# Mutating an antibody Fv against a polyketide cyclase

The target was a polyketide cyclase from Propionibacteriaceae.

Target sequence (residues named without a prefix): MTTETTEQLATTRTITASAEDIFAVLADPGQHGAIDGTGWVGAQRSAGTLHAVGDVFEMDMYHVNAGGAYVMRNQVIALDRPRTIGWLPIGQGPDGQWAPGGWIWRYDLEPVEGGTQVTLTYDWSQVPQFLRDQIPFPPFPISHLENSLANLERLVTR

Starting Fv (heavy chain H: and light chain L:, each numbered sequentially): VH: QVQLVQSGAEVKKPGSSVKVSCKASGYNFSESAIHWVRQAPGQGLEWMGVIYIWSDKTDYNQRFKGRVTITADESTSTAYMELSSLRSEDTAVYYCARPDYIIGPLVYWGQGTLVTVSS VL: DIVMTQTPLSLSVTPGQPASISCRSSRSVVNYFGNTVLHWYLQKPGQSPQLLIYKVSNRNIGVPDRFSGSGSGTDFTLKISRVEAEDVGVYYCSQGVDKPPTFGQGTKLEIK

The predicted pose of the binder on its target:
Amino acid sequence: MTTETTEQLATTRTITASAEDIFAVLADPGQHGAIDGTGWVGAQRSAGTLHAVGDVFEMDMYHVNAGGAYVMRNQVIALDRPRTIGWLPIGQGPDGQWAPGGWIWRYDLEPVEGGTQVTLTYDWSQVPQFLRDQIPFPPFPISHLENSLANLERLVTR
Amino acid sequence: QVQLVQSGAEVKKPGSSVKVSCKASGYNFSESAIHWVRQAPGQGLEWMGVIYIWSDKTDYNQRFKGRVTITADESTSTAYMELSSLRSEDTAVYYCARPDYIIGPLVYWGQGTLVTVSS
Amino acid sequence: DIVMTQTPLSLSVTPGQPASISCRSSRSVVNYFGNTVLHWYLQKPGQSPQLLIYKVSNRNIGVPDRFSGSGSGTDFTLKISRVEAEDVGVYYCSQGVDKPPTFGQGTKLEIK
């Protein structure tokens, strides 16, 4: 018998833009700083857009929950243009080794009449105990996800 | 201006319970955490636990073995710490404190509440 | 639990002279993100603790620049370049990387 956890936050917003236009913004990490509802996400460290599972993008980050400034290496774990994009953040620990944190971000885009239904999910069900000892999961309220979708709407409808 | 104001001093008998309040003002109570730290007379600081207000989740120092309960009331912006089965070594000043956001250094401290446990 | 060990536990300083306080952690206080979660607090007589230095070397707002923090790994130092009368109190180092957060024993600073 498999026991599943429900350790996730999710929110949905209908945006008056095509799934393709929304996906193009999400697949461009240079725009992630403008999407992020908390100010955690800064500049993309390397150029490029996302095309496939396994693609990696690095972001300058700042948050007090992380102890301040840090770099996050993100690996794309889901990409089905224009309906799905998701990634696994990978941190660099004190020994300089990159290791996944175990939480994921995922966007799912469903075309509907008059726009696109966008769902943002933050899932921490696979976070190992040592990180749970360092970070309160979830590290933010649902309003951070809601702000990200509001920001995404502003970017794609301007 | 962030302010944490605690309830007044208490004198308790061994085996009883105490509930200390911490009223917060000057910020969005729901978006931060409240920690509890105690200090026995002439001793150092000892972390007791935390409540993350937005999720109502708590973490406790295992040294208290389930004797501590931390709660919050968002409608009054007040956190509470209850310590049960009091012993004489629980005589201490009890502080509430919070970081600037969720975790990090404890930037804002309450004035402290002296709890004296004596027979 | 991460044990924080301070030395000295007490020190008496002539006004205008420097002071130095050591803090050693029983293991790394660097978090998953590579940040060193080591803080210093001052508790003046009759007062609540107040944050002095966060993340090894960053002064909290209003803290004079005669206070400085340094260190890495498990060894950290708080220095006061010129001790003044208002610096009297007990200094605590603290780690916030693992649960439970822990404090050093405290270093009492007195004026000779």

All structures and outcomes here are computed predictions, untested by experiment.

## H:Tyr101Met and L:Asn31Met

This pair was predicted to be tolerated, with no clear gain, so the starting design remained the baseline. H:Met101 kept the tyrosine's contact with His63 but not Val64. L:Met31, lacking asparagine's amide, exchanged a hydrogen bond to the Ala66 backbone for packing against Gln134.

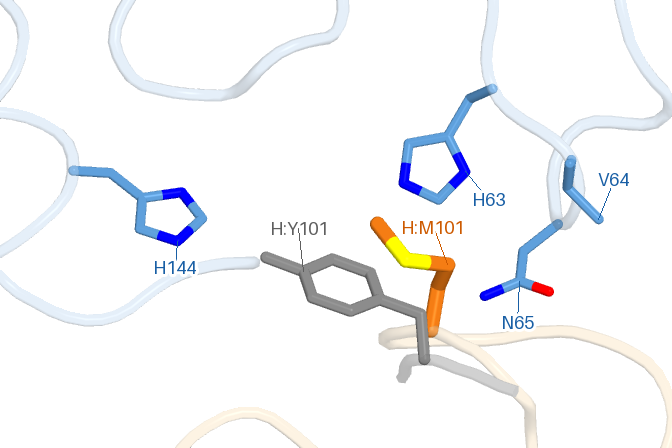
H:Tyr101Met near His63, Val64 and Asn65, with the old side chain gray, the new one orange and target residues blue. The close-ups each come from a single predicted structure, whose polar contacts are dashed; the text goes by what most predictions agree on, which may be fewer bonds.

## H:Ile103Met and L:Tyr32Ala

The mutant underperformed badly in silico, and the model could not place it reliably. H:Ile103 had touched Asn65 and Pro136. L:Tyr32 had hydrogen-bonded to the backbones of Gly91, Ala99 and Gly101 while resting against Trp103, Phe130 and Leu131. Alanine's methyl group could hardly replace that network, although the methionine may have contributed to the loss.

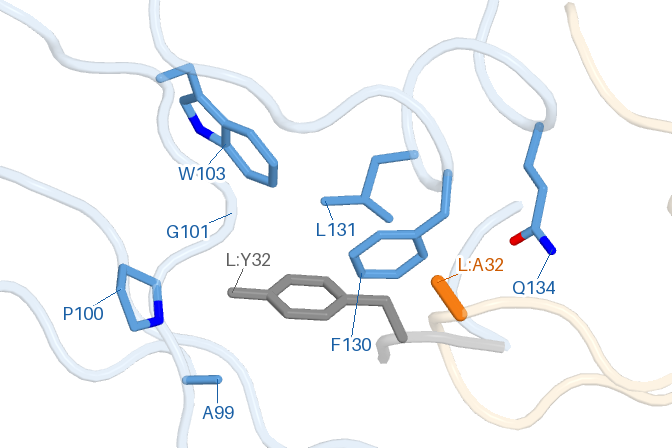
L:Tyr32Ala with Ala99, Gly101, Trp103 and Leu131.

## H:Glu31Tyr and L:Val97Tyr

The predicted effect was strongly negative. H:Glu31 had made no persistent contact, while L:Val97 had leaned on Gln134. Either bulky tyrosine might have crowded the interface, but without a dependable structure the cause stayed unclear.

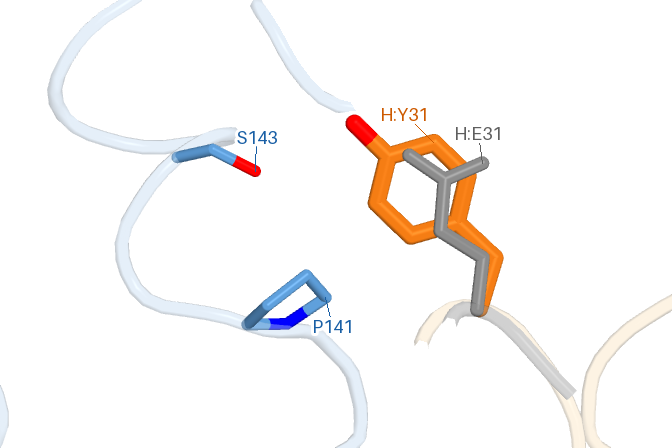
H:Glu31Tyr near Pro141 and Ser143.

## L:Tyr32Arg

By the model, this mutant was far less likely to bind, and no trustworthy complex emerged. Arginine can donate hydrogen bonds, but its flexible, charged side chain was probably a poor substitute for a ring beside Trp103 and Leu131.

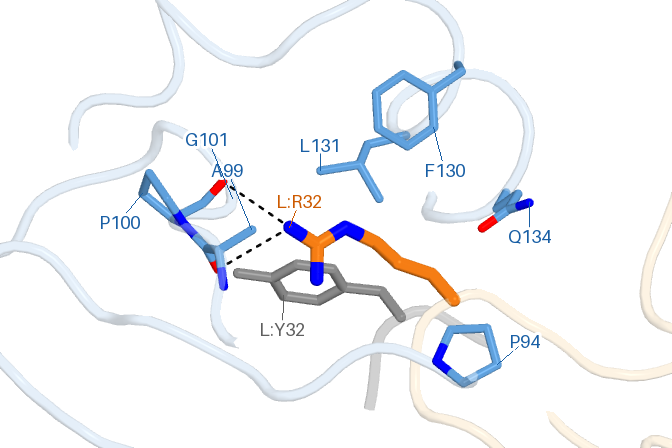
L:Tyr32Arg among Ala99, Gly101, Phe130 and Leu131.

## H:Ile103Asp

This mutation brought a predicted gain and entered the baseline. In CDR-H3, aspartate stayed against Pro136 but lost isoleucine's packing and main-chain hydrogen bond with Asn65. Elsewhere, L:Tyr32 gained a backbone bond with Gln92, while some light-chain contacts with Ala66 and Gly67 disappeared. These shifts did not readily explain the gain.

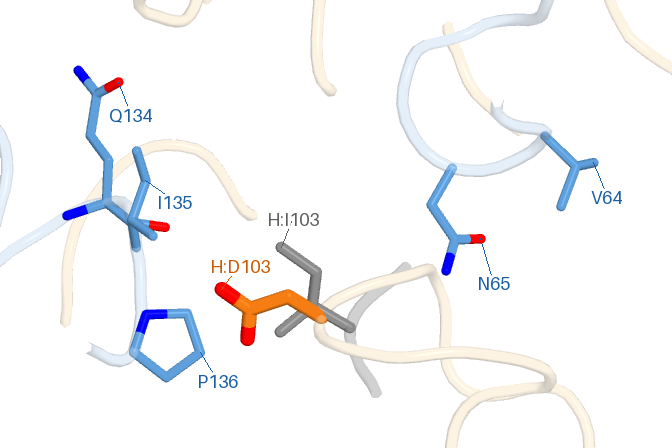
H:Ile103Asp beside Asn65, Ile135 and Pro136.

## H:Trp54Tyr

The mutant outperformed the baseline in silico and replaced it. Like tryptophan, this CDR-H2 tyrosine hydrogen-bonded to the Pro138 backbone and lay against Phe140 and Pro141, though its packing moved from Pro139 to Pro138. H:Glu31 now reached Pro141 and Ser143, and H:Ser55 met Pro138. The smaller ring may have let its neighbours settle closer while preserving an aromatic face and a donor.

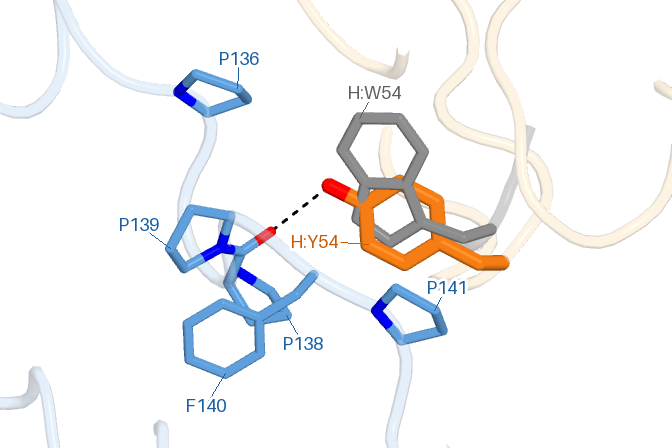
H:Trp54Tyr alongside Pro138, Pro139, Phe140 and Pro141.

## H:Tyr52Leu and H:Tyr54His

Together these produced a large predicted loss. H:Leu52 still touched Pro136, but H:His54 retained only Phe140 and Pro141, perhaps being too short to bond with Pro138. H:Glu31 also let go of the target, and a new salt bridge between L:Lys99 and Asp133 did not compensate. Neither mutation was tested alone.

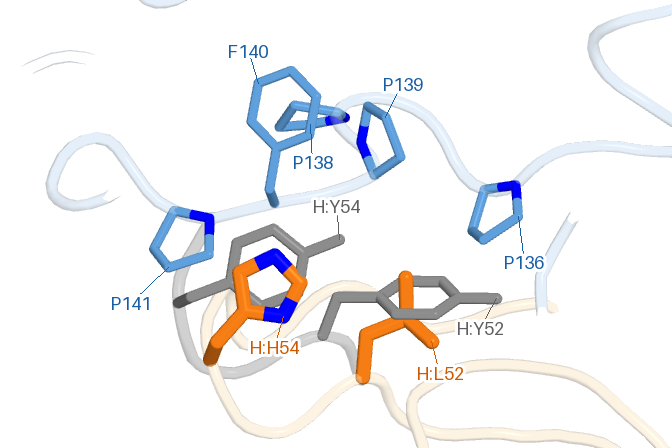
H:Tyr52Leu and H:Tyr54His near Pro136, Pro138, Phe140 and Pro141.

## L:Asp98Ser and L:Lys99Arg

The predicted effect was positive, and both CDR-L3 mutations were carried forward. L:Ser98 touched Asp133, whereas aspartate had hydrogen-bonded to Gln134. L:Arg99 preserved the main-chain bond with Asp133 and added a hydrogen bond to the Arg132 backbone. Removing a negative charge near Asp133, adding arginine's far-reaching donors, or both may have helped.

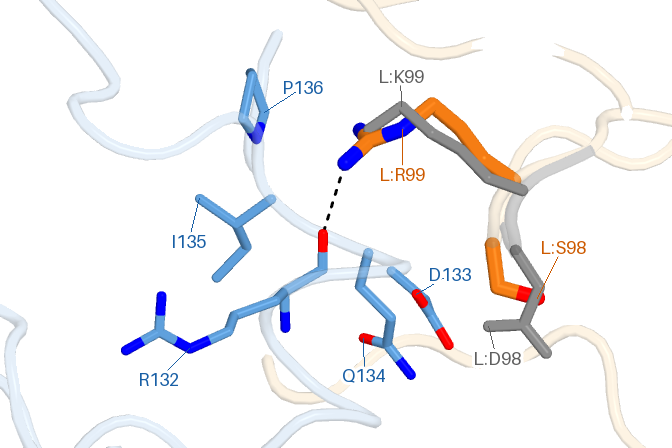
L:Asp98Ser and L:Lys99Arg beside Arg132, Asp133 and Gln134.

## L:Phe33Leu

This CDR-L1 mutation was predicted to be severely damaging. Phenylalanine had nestled among Ala66, Tyr70, Met72, Trp103 and Ile135, but leucine reached only Tyr70. Neighbouring hydrogen bonds, from L:Asn31 to Ala66 and L:Tyr32 to Gly91, vanished too. Hydrophobicity alone seemed insufficient here: the broad ring probably both filled the site and steadied the loop.

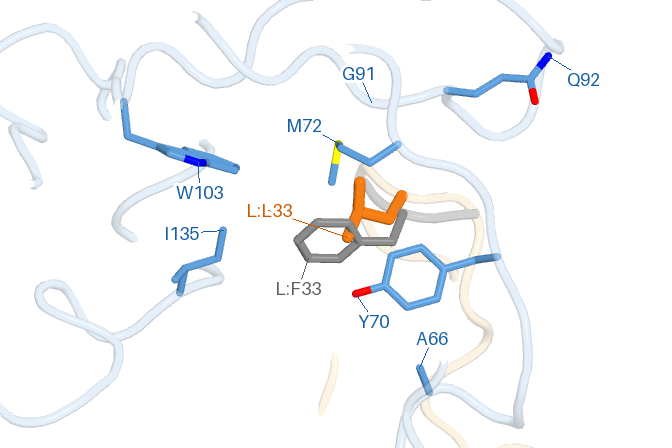
L:Phe33Leu among Ala66, Tyr70, Met72, Trp103 and Ile135.

## H:Glu31Asp and H:Tyr54Arg

In silico, this mutant greatly underperformed the baseline. Neither new residue held a lasting contact, so glutamate's links to Pro141 and Ser143 went, along with tyrosine's to Pro138, Phe140 and Pro141. H:Ser55 and H:Lys57 also left Pro138. Arginine may have suited this nonpolar stretch poorly, though its effect could not be separated from that of shortening the acid.

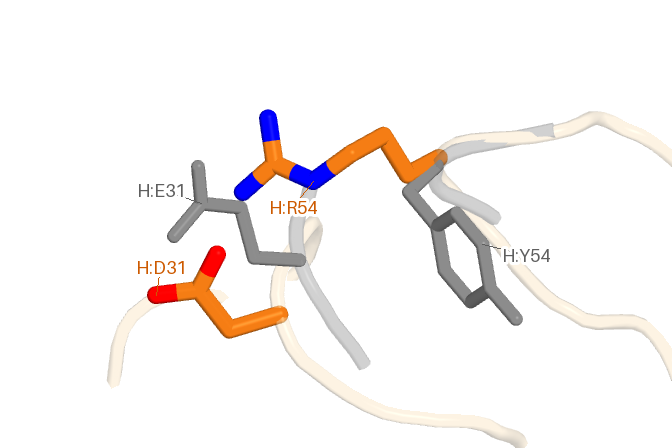
H:Glu31Asp and H:Tyr54Arg, with the old binder overlaid on the new pose and no target residue near enough to draw.

## H:Asp103Ile and L:Gly96Ser

This combination was predicted to be advantageous and became the baseline. H:Asp103 had by now regained packing and a main-chain hydrogen bond with Asn65; the restored isoleucine kept these and Pro136, and added Ile135. H:Ile102 also engaged Asn65 and H:Lys57 bonded to the Phe137 backbone, while H:Glu31 lost its contacts.

Like glycine, L:Ser96 had no stable contact with the target, but it might have stiffened CDR-L3. Since aspartate had beaten isoleucine earlier, the reversal alone could not be credited.

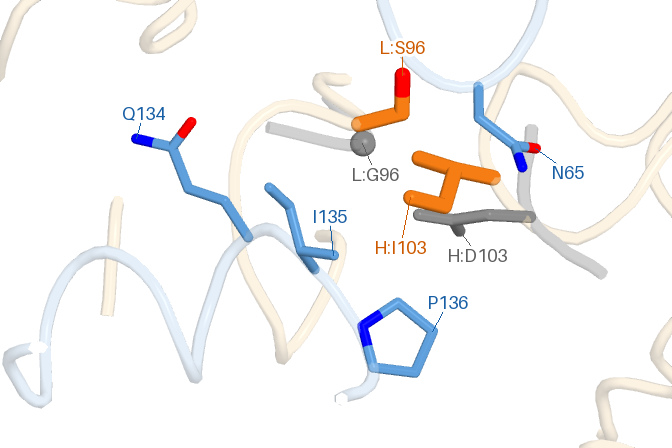
H:Asp103Ile and L:Gly96Ser with Asn65, Gln134, Ile135 and Pro136.

## H:Lys57Tyr and H:Tyr101Lys

The predicted effect was roughly neutral, and the baseline stood. H:Tyr57 gave up lysine's salt bridge with Glu4 and hydrogen bond to Phe137. H:Lys101 lost Asn65 but still lay against His63 and Val64, presumably through its hydrocarbon stem. The missing contacts apparently mattered little.

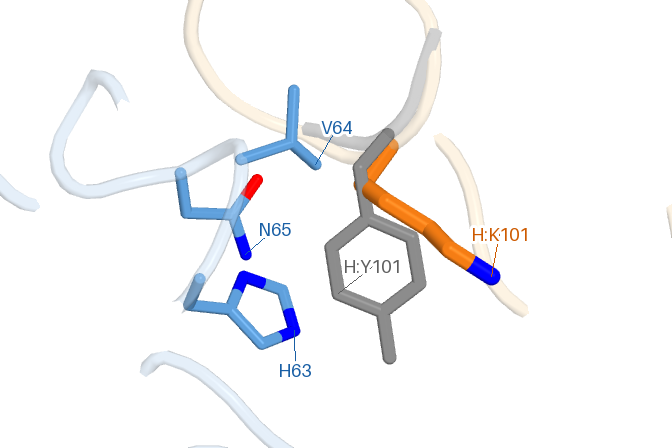
H:Tyr101Lys beside His63, Val64 and Asn65.

## H:Ile103Val and L:Tyr32Asp

The model rated this mutant much less likely to bind and found no convincing placement for it. Valine shortened the side chain that had met Asn65, Ile135 and Pro136. Aspartate replaced the ring beside Trp103 and Leu131 with a small, charged group, the likelier culprit given that burying charge is costly.

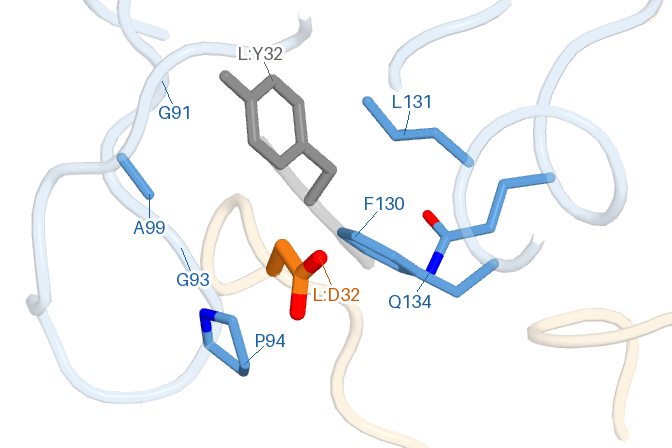
L:Tyr32Asp, overlaid on the earlier design's pose, near Gly91, Ala99 and Leu131.

## L:Tyr32Ile

A large predicted loss followed. Isoleucine touched Trp103, Leu131 and Ile135 and kept the main-chain bond to Gln134, but the hydrogen bonds with Gly91, Gly93, Ala99 and Gly101 were gone. This suggested that the site needed tyrosine's reach and polar bonding as well as nonpolar bulk.

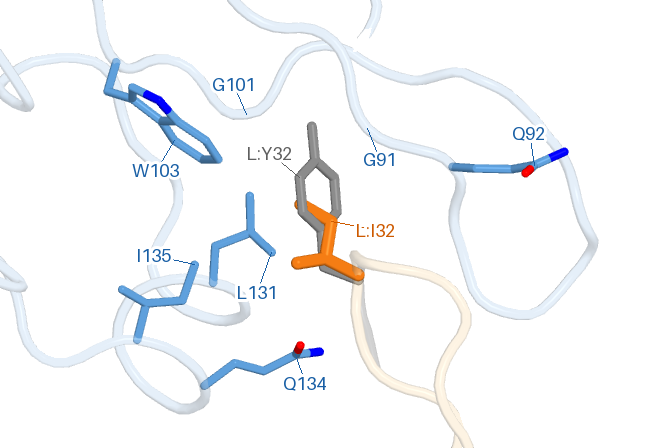
L:Tyr32Ile among Gly91, Gly101, Trp103, Leu131 and Ile135.

## L:Lys55His

This CDR-L2 mutation was predicted to be tolerated, but made little difference and was not kept. Histidine stayed against Gly67 without lysine's hydrogen bond to its backbone. L:Asn35 picked up a bond there, and H:Glu31 returned to Pro141 and Ser143, possibly offsetting the loss.

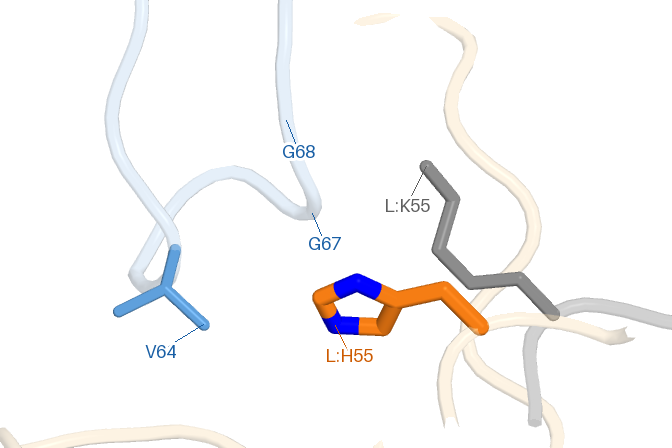
L:Lys55His near Val64, Gly67 and Gly68.

## H:Tyr54Lys

The mutant underperformed the baseline in silico. Lysine retained only Pro141, losing the Pro138 hydrogen bond and the packing with Pro139 and Phe140; H:Ile102 also slipped off Pro139. Prolines often stack well against aromatic faces, which a flexible lysine probably could not imitate.

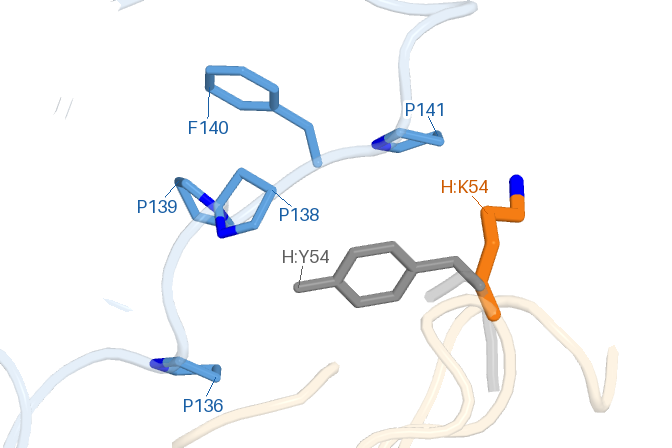
H:Tyr54Lys alongside Pro138, Pro139, Phe140 and Pro141.

## The resulting design

The best design carried H:Trp54Tyr, L:Gly96Ser, L:Asp98Ser and L:Lys99Arg, with H:Ile103 restored. It far outperformed the starting Fv in silico, and its interface was modelled with confidence.

Final sequence: VH: QVQLVQSGAEVKKPGSSVKVSCKASGYNFSESAIHWVRQAPGQGLEWMGVIYIYSDKTDYNQRFKGRVTITADESTSTAYMELSSLRSEDTAVYYCARPDYIIGPLVYWGQGTLVTVSS VL: DIVMTQTPLSLSVTPGQPASISCRSSRSVVNYFGNTVLHWYLQKPGQSPQLLIYKVSNRNIGVPDRFSGSGSGTDFTLKISRVEAEDVGVYYCSQSVSRPPTFGQGTKLEIK

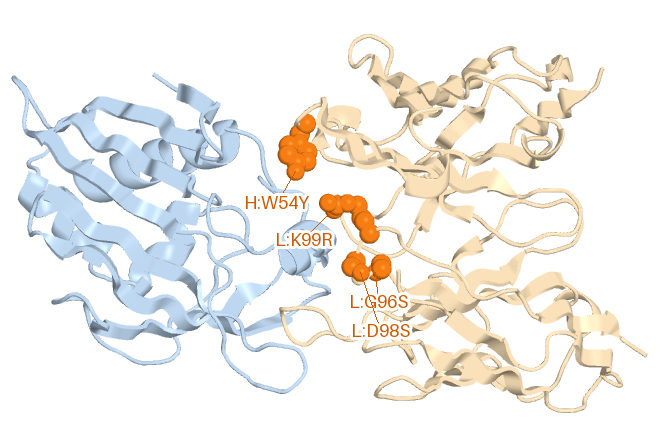
The final complex, with the target pale blue, the binder pale orange and side chains that differ from the start as orange spheres.

## What this target wants from a binder

Above all, the predictions favored aromatic residues at a few positions. At L:32 they favored tyrosine, which combined packing against Trp103 and Leu131 with hydrogen bonds to the target's loop backbone. At L:33 they favored phenylalanine, broad enough to span Tyr70, Met72 and Ile135. At H:54 they favored a ring that could cover the proline-rich loop and donate a hydrogen bond to Pro138, with tyrosine ahead of tryptophan.

Around these, the preferred design placed H:Ile102 and H:Ile103 against Asn65 and Pro136, although aspartate also served at H:103, and isoleucine won only alongside L:Ser96. Near Arg132 and Asp133, the model preferred a small neutral L:Ser98 paired with L:Arg99. Positions H:57, H:101, L:31 and L:55 accepted the substitutions tried.

The predictions argued against replacing L:Tyr32, trading L:Phe33 for leucine or putting lysine at H:54. Histidine or arginine at H:54, and tyrosines at H:31 and L:97, also looked unfavorable, though that evidence came only from paired mutations.